The target is a universal stress protein from Pseudomonadota.

Target sequence: MLGTRILVAYDGAELSAKALDIALQQLRENPQISVDVVFVEEVAPLRTGVEVVDEDIQCQRDAIFNQLRDKVAAVEMVKLHRLRGQNVSYVLLRFAEEHNCNLIVLGSRGLTGIREFLGSVSHAVVQHSLVPVLIIK

Starting binder sequence: SPLSIPVILELGGGVVLAPSPKGLKSLEKEPEYSKKFEELLKRFEALKDIKTEEAKKEKYKIAEEMRDTMTKANEAYKKQ

Folding the sequences together gives this model.
């Protein structure tokens, strides 16, 4: 098993859903694994010192999180975390360190031999992680 | 040095493992663990284009052994 305390970065996209499914498969094969699923809401830099709330974005985020919660509700070793930050990779890296995660699992695209196609979050996580990173492409 | 940059391991099915920089740094300081890691990397490379379920399982096994080797190297390094 590649990790025993797994952080899954989840944003509702297809690749992050595959990342979750892979972590859940690891858990099925090794029931002593724990999984922290982290949904990070990216916030824009403040222009006026006041955070602007977009109702359509918030509604979409609520829908994504509710689907995620329903998907893992019966899985005892899975914990959900809804976090916010301006820098998604920093939130993920700090969470992994503070919670002693020993594997980060996240989605990406075009990774094989064409590393320049990593998303900005996955690229930053790979470059700065203190633990192994499992990338779904 | 290949160990001074992230090592990227494609496990199949669109799954890629990137070992941690901390684990790779520890290997550079521990010659016996570094040798074992290089042997594991060669075994992995021999399987890179094989897409059978048996090869996929073997790639995962090799990746687990790489992680264990890096963990042991880090533990040995800390005791110095």
């Amino acid at each position: 098993m590649l990790g025993t305390r797994i952080l899954v970065a989840y944003d509702g996209a297809e690749l992050s859903a595959k990342a979750l499914d892979i972590a859940l498969q690891q858990l099925r094969e090794n029931p002593q694994i724990s999984v922290d699923v982290v949904f990070v809401e990216e916030v824009a830099p403040l222009r006026t010192g006041v955070e602007v709330v977009d109702e359509d974005i918030q509604c979409q985020r609520d829908a994504i999180f509710n689907q995620l919660r329903d998907k893992v509700a019966a899985v005892e070793m899975v914990k959900l975390h809804r976090l916010r930050g301006q820098n998604v990779s920093y939130v993920l890296l700090r969470f992994a360190e503070e919670h002693n995660c020993n594997l980060i699992v996240l989605g990406s695209r075009g990774l094989t031999g064409i590393r320049e196609f990593l998303g900005s979050v996955s690229h930053a996580v790979v470059q700065h992680s203190l633990v192994p990173v499992l990338i779904i492409k | 040095s290949p160990l001074s940059i992230p090592v990227i391991l494609e496990l199949g099915g669109g799954v890629v493992l990137a070992p941690s920089p901390k684990g790779l740094k520890s290997l550079e300081k521990e010659p016996e663990y570094s040798k074992k890691f290089e042997e594991l990397l060669k075994r992995f490379e021999a399987l890179k284009d094989i897409k059978t379920e048996e090869a996929k399982k073997e790639k995962y096994k090799i990746a687990e052994e790489m992680r264990d080797t890096m963990t042991k190297a880090n533990e040995a390094y800390k005791k110095q």

Every structure and every verdict on binding below is a prediction drawn from a computed model, not a measurement.

## Design 1: E10→V/L17→M

Each design is made from the template, the best binder so far, which at first is the starting sequence. E10→V/L17→M alters the binder's first and second strands. The template has no reliable placement on the target, so neither original residue has assignable contacts. The pair is disfavored by the calculation. The new complex is also uncertain, and the effects of the two substitutions cannot be separated.

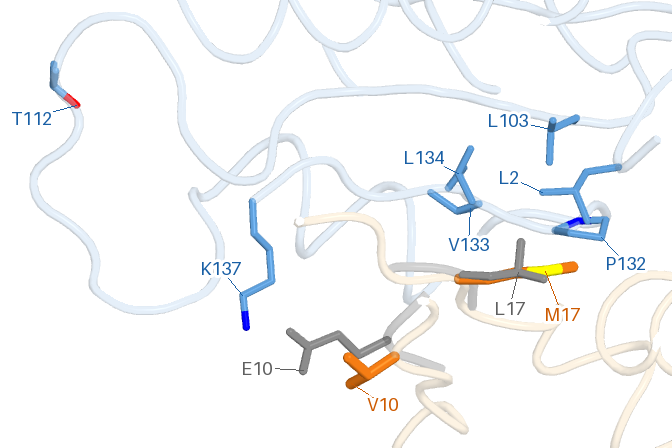
E10→V/L17→M is shown with the old side chains in gray, the new ones in orange and target residues, including L2, L134 and K137, in blue. Each close-up shows one of several predicted models, with close polar atoms joined by dashes; the discussion ignores those that don't recur across predictions.

## Design 2: A18→G

A18→G removes a methyl group from the binder's second strand, at a position with no established target partner. The result is a predicted loss. No dependable interface emerges, though glycine's flexibility may make the strand harder to hold in an extended shape.

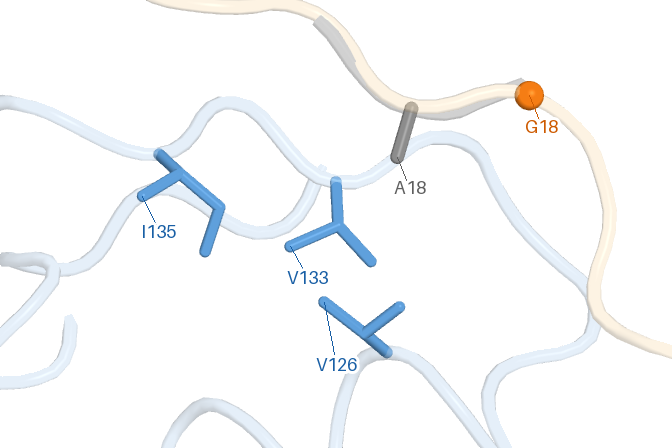
A18→G is shown with target V126, V133 and I135.

## Design 3: G14→W

In the loop between the binder's strands, G14→W exchanges the smallest residue, whose contacts are unresolved, for the largest. This is expected to hurt, and the binding geometry remains unclear. Glycine allows backbone angles that are costly for other residues, and this loop may need them.

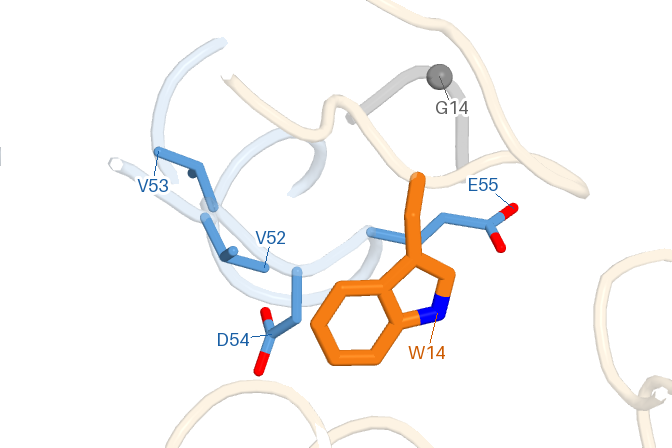
G14→W is shown near target V52 to E55, with the old binder superimposed on the new pose.

## Design 4: E10→T

E10→T replaces the first-strand glutamate, still without a defined partner, with a short, neutral side chain. Predicted binding is reduced, and the model offers no trustworthy contacts to explain why. Threonine generally suits β-strands, but that preference is evidently not enough here.

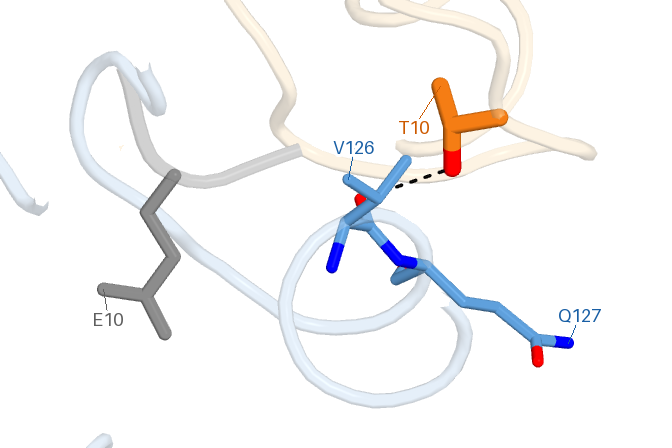
E10→T appears with target V126 and Q127, the old binder overlaid on the new pose.

## Design 5: V15→A/L17→R

V15→A/L17→R shortens one hydrophobic side chain of the binder's second strand and makes another charged. What either touches in the template is unknown. The calculation disfavors the combination and again leaves the binder's position in doubt. A less hydrophobic strand is a plausible cause, although neither substitution is tested alone.

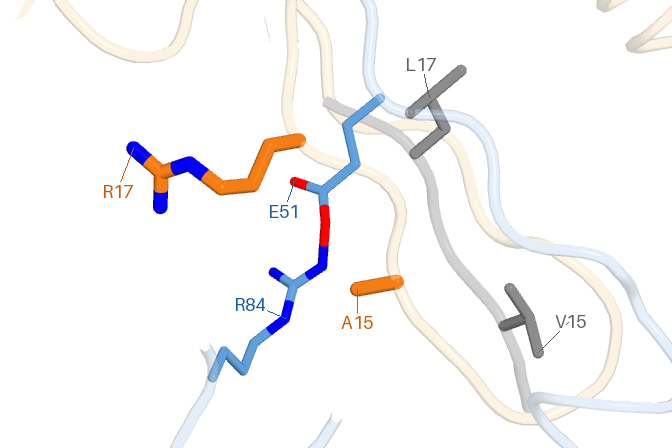
V15→A/L17→R is shown with target E51 and R84, after the old binder is laid onto the new pose.

## Design 6: G14→Y

G14→Y puts a phenol ring at the binder's loop glycine, whose surroundings in the complex are undetermined. A predicted loss follows, with no credible placement for the tyrosine. Taken with the tryptophan result, this suggests that the loop has trouble accommodating a large side chain or giving up glycine's freedom.

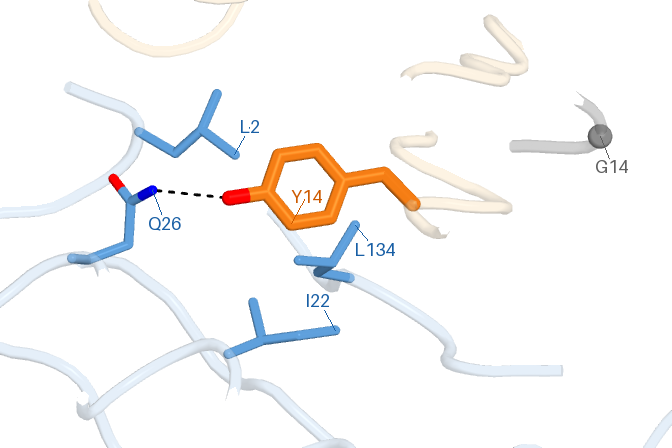
G14→Y is drawn with target L2, I22, Q26 and L134, the old binder superimposed on the new pose.

## Design 7: G14→W/S20→R

G14→W/S20→R combines the loop tryptophan with an arginine just beyond the binder's second strand. Neither original residue has a reliable contact. Together they are expected to hurt, and the complex stays poorly defined. The arginine does not rescue the tryptophan variant, but its own effect is unknown.

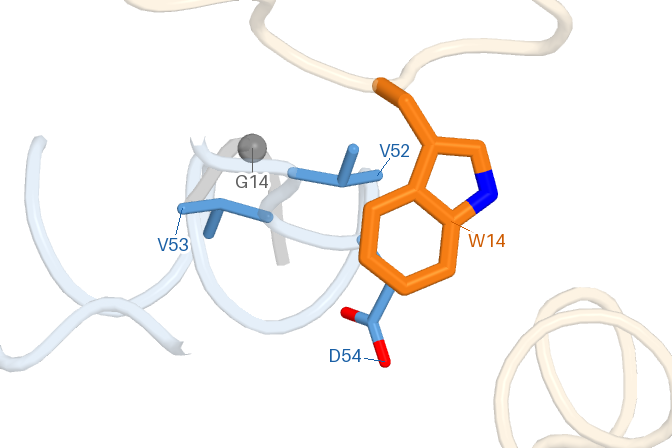
G14→W is shown beside target V52, V53 and D54, with the old binder overlaid on the new pose.

## Design 8: E10→G

E10→G removes the first-strand side chain entirely, again with no known contact to lose. The substitution is disfavored, and no clear binding mode appears. Since threonine also fares worse, as does the pair containing valine, the glutamate's charge or reach may be useful.

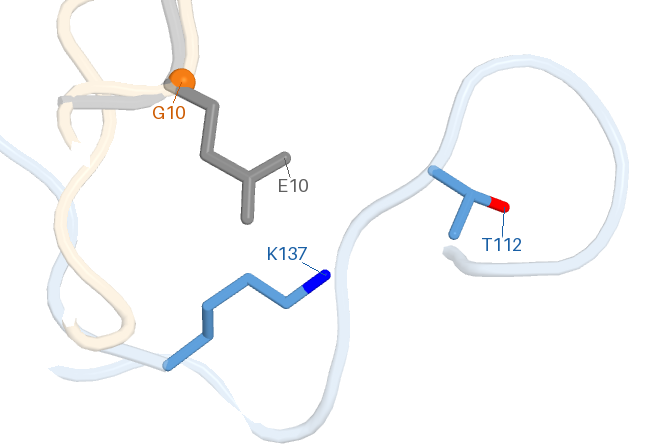
E10→G is shown with target T112 and K137.

## Design 9: G14→P

G14→P constrains the backbone at the binder's loop glycine, which still has no assigned partner. Predicted binding falls. The model is too uncertain to supply contacts, but proline and the aromatic residues are so different that their shared outcome points toward a need for glycine itself.

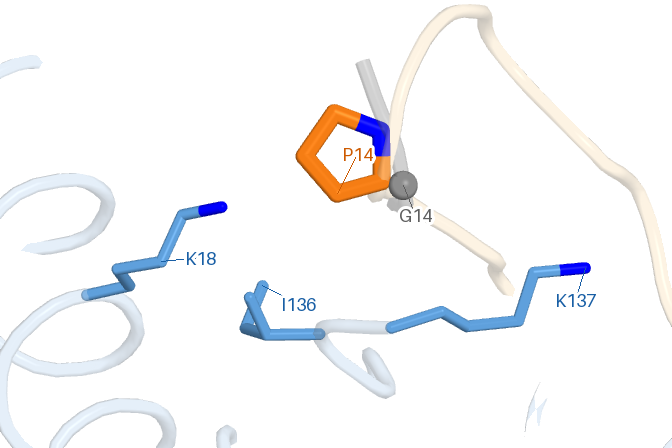
G14→P is shown with target K18, I136 and K137.

## Design 10: G14→Y/E64→A

G14→Y/E64→A pairs the loop tyrosine with removal of a carboxylate from the binder's third helix. The contacts of both original residues are unresolved. The outcome is a predicted loss, without a settled interface. G14→Y is already disfavored alone, so little can be inferred about E64→A.

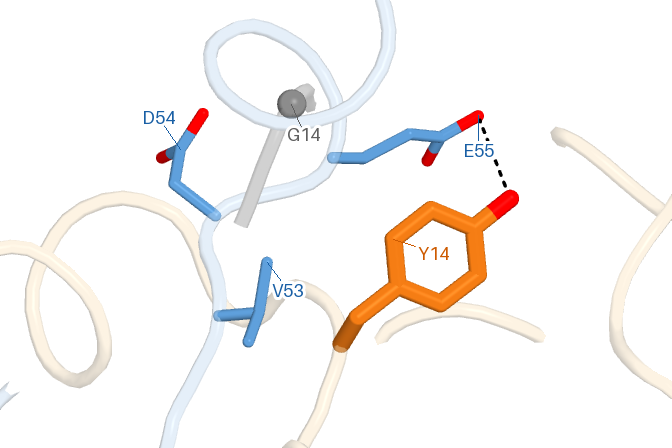
G14→Y appears with target V53, D54 and E55, the old binder laid onto the new pose.

## Design 11: R67→Y

On the binder's third helix, R67→Y replaces a flexible, positively charged residue of undefined contacts with an aromatic one. The substitution is favored by the calculation, and this design becomes the template.

The binder now takes a well-defined position. Its Y67 rests against target L2 and P132 and hydrogen-bonds to the backbone of target L2 and N102. Tyrosine probably suits this site because its ring covers nonpolar surface while its hydroxyl reaches exposed backbone groups. Arginine can also donate hydrogen bonds, but would bring a charge into that nonpolar setting.

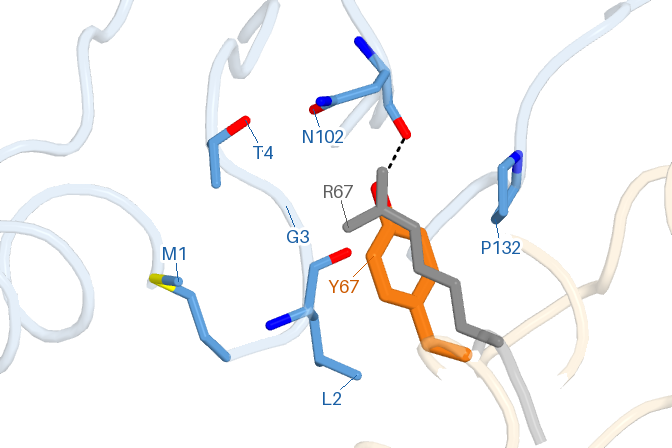
R67→Y is shown among target residues including L2, G3, N102 and P132.

## Design 12: A18→K/E64→I

A18→K/E64→I changes two interface residues. In the template, binder A18 makes a backbone-to-backbone hydrogen bond with target V133, while binder E64 lies against target M1 and L2 and hydrogen-bonds to the M1 backbone. Predicted binding is reduced.

The binder no longer has a reliable placement, even with Y67 present. Lysine may crowd the paired strands, and isoleucine cannot reproduce the glutamate's side-chain hydrogen bond. Either or both could be responsible.

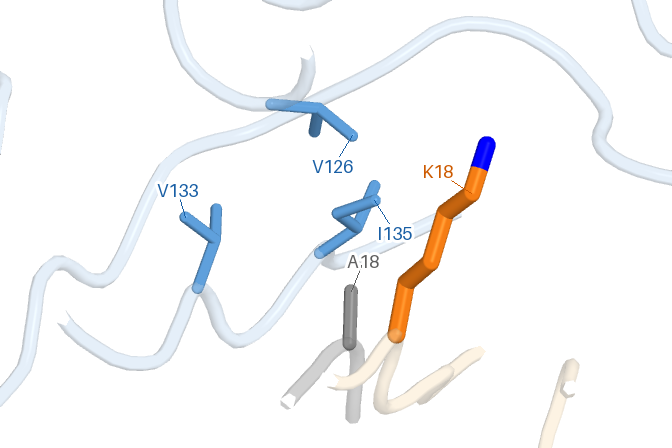
A18→K is shown with target V126, V133 and I135.

## Design 13: V16→W

V16→W enlarges a second-strand residue that pairs with the backbone of target I135 and touches target K137. Predicted binding is essentially unchanged, and the template keeps valine.

Tryptophan preserves both interactions and also reaches target F117. Elsewhere, binder E10 loses its salt bridge to target K137, and binder Y60 loses its packing against target L2. These losses may offset the added aromatic contact.

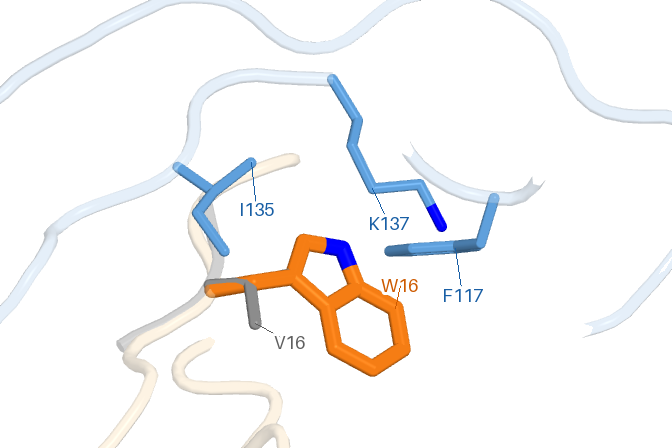
V16→W is shown with target F117, I135 and K137.

## Design 14: P19→F

P19→F acts at the end of the binder's second strand, where the proline only grazes target P132. The predicted gain is large, and the substitution joins R67→Y in the template.

Phenylalanine packs properly against target P132. In addition, binder P6 now meets target V126 and binder Y67 gains a hydrogen bond to target N102, although binder S20 loses its packing against target L130. The likely benefit is the fit of an aromatic ring on the target's proline. Removing a proline from the binder's strand may also let the surrounding interface settle more closely.

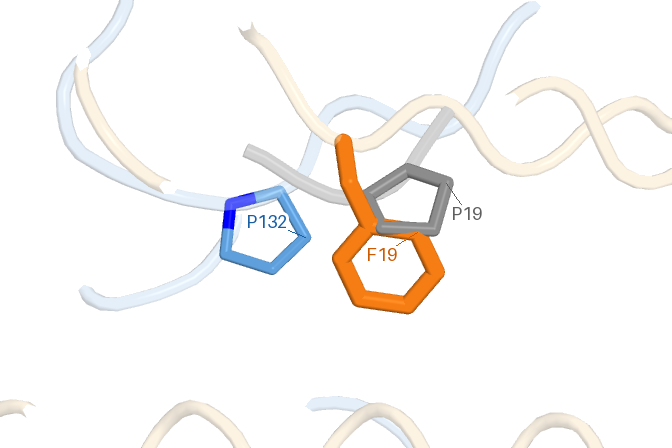
P19→F is shown with target P132.

## Design 15: I5→S

I5→S makes a binder loop residue small and polar where the isoleucine has no persistent target contact. The calculation is about indifferent, so the template stands. Serine does not engage the target either, which probably explains why so marked a chemical change matters so little.

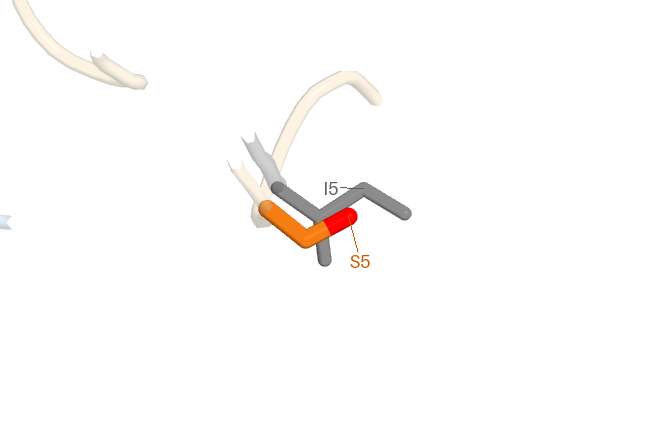
I5→S is shown with no target residue near enough to be drawn.

## Design 16: G13→Y/L17→G

G13→Y/L17→G adds a side chain to the binder's interstrand loop and removes one from its second strand. Binder G13 hydrogen-bonds through its backbone to target K18, and binder L17 sits against target L134. The pair is expected to hurt.

The new tyrosine finds no lasting partner, and the new glycine only brushes target V133 and L134. Binder Y67 also rearranges, giving up target G3 and its hydrogen bonds to N102 for contact with L103 and a bond to the V133 backbone. Lost hydrophobic packing would fit the earlier losses involving L17, but that position is never changed alone, and the missing loop hydrogen bond may matter as much.

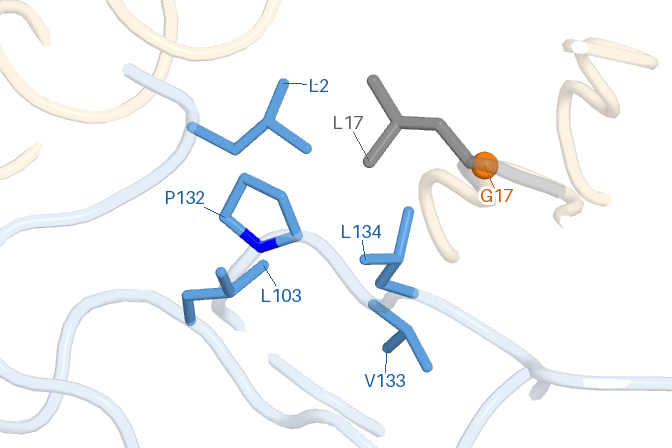
L17→G is shown with target L2, L103, P132, V133 and L134.

## Design 17: G23→L/S26→R

G23→L/S26→R lengthens two residues about a turn apart on the binder's first helix. The glycine has only marginal contact with target S129 and L130, and the serine has none that persists. The result is a predicted gain, and both substitutions enter the template.

Binder L23 covers target L130, V131 and P132, while binder R26 lies against L130, presumably through its aliphatic stem. Binder V16 also gains packing with target I135. The longer side chains seem to bridge a gap to this nonpolar target loop, and replacing glycine may steady the helix. The credit cannot be divided between them.

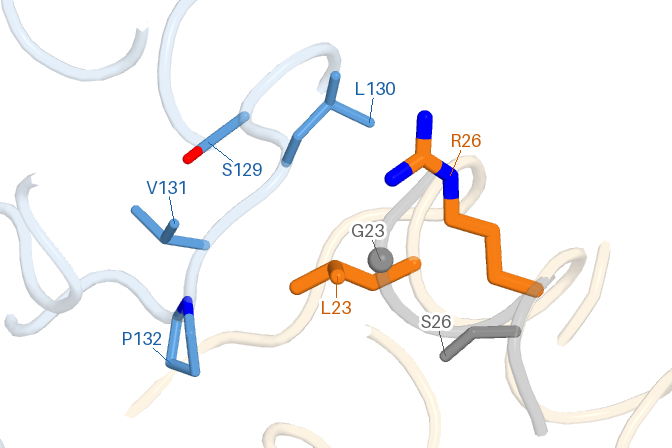
G23→L/S26→R is shown with target S129, L130, V131 and P132.

## Design 18: L11→M

L11→M places a more flexible hydrophobic residue on the binder's first strand, where leucine just reaches target L134. Predicted binding stays about level, and leucine is retained. Methionine makes only glancing contact with target L2 and L134, apparently too little to make a difference.

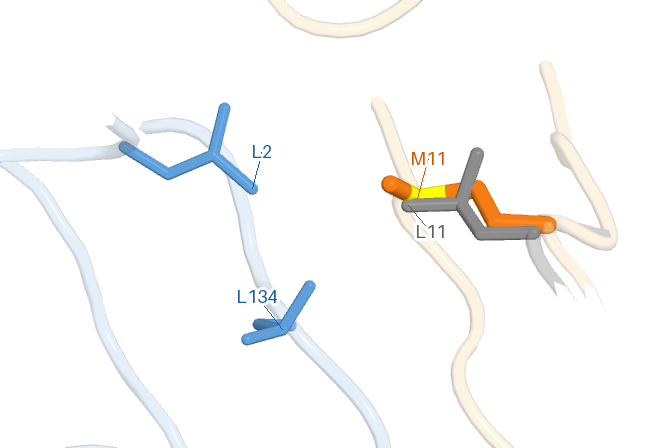
L11→M is shown with target L2 and L134.

## What the target asks of a binder

The best design overall is design 17, which carries P19→F/G23→L/S26→R/R67→Y. Its interface is modeled with confidence, and its predicted binding is far better than that of the starting sequence.

Final binder sequence: SPLSIPVILELGGGVVLAFSPKLLKRLEKEPEYSKKFEELLKRFEALKDIKTEEAKKEKYKIAEEMYDTMTKANEAYKKQ

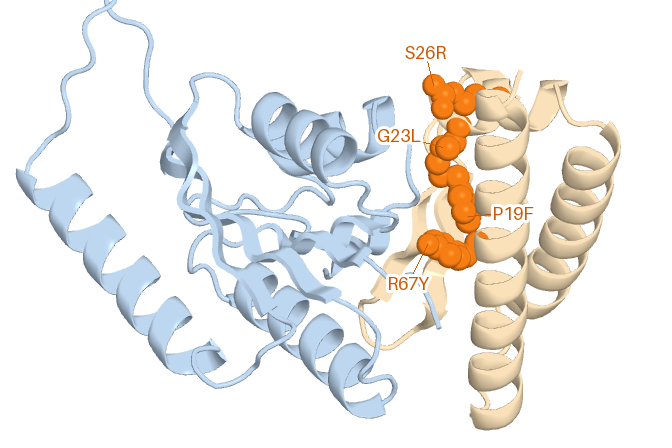
The whole final complex is shown with the target in pale blue, the binder in pale orange and the side chains that differ from the start as orange spheres.

The predictions favor a binder that pairs a strand with the target's C-terminal segment. Binder G14, V16 and A18 form backbone hydrogen bonds with target K137, I135 and V133, respectively. Hydrophobic side chains accompany this pairing, with binder V15 and L17 against target L134, and binder E10 adds a salt bridge to target K137.

The predicted gains cluster around target P132 and its neighbors. They favor an aromatic ring at binder position 19, a tyrosine at 67 that both packs and hydrogen-bonds, and, as a pair, leucine at 23 and arginine at 26 over target L130. Binder Y60 and E64 extend the modeled interface across the target's N-terminus.

The calculation argues against replacing binder G14 with an aromatic residue or proline, exchanging E10 for a short neutral residue, or reducing A18 to glycine. Changes to binder G13, V15, L17 and E64 are disfavored only in combinations, so the case for keeping them is less certain. The substitutions tried at positions 5, 11 and 16 bring no predicted benefit. Added bulk is favored where it covers the nonpolar surface around target L2, L130 and P132 while leaving the strand pairing intact.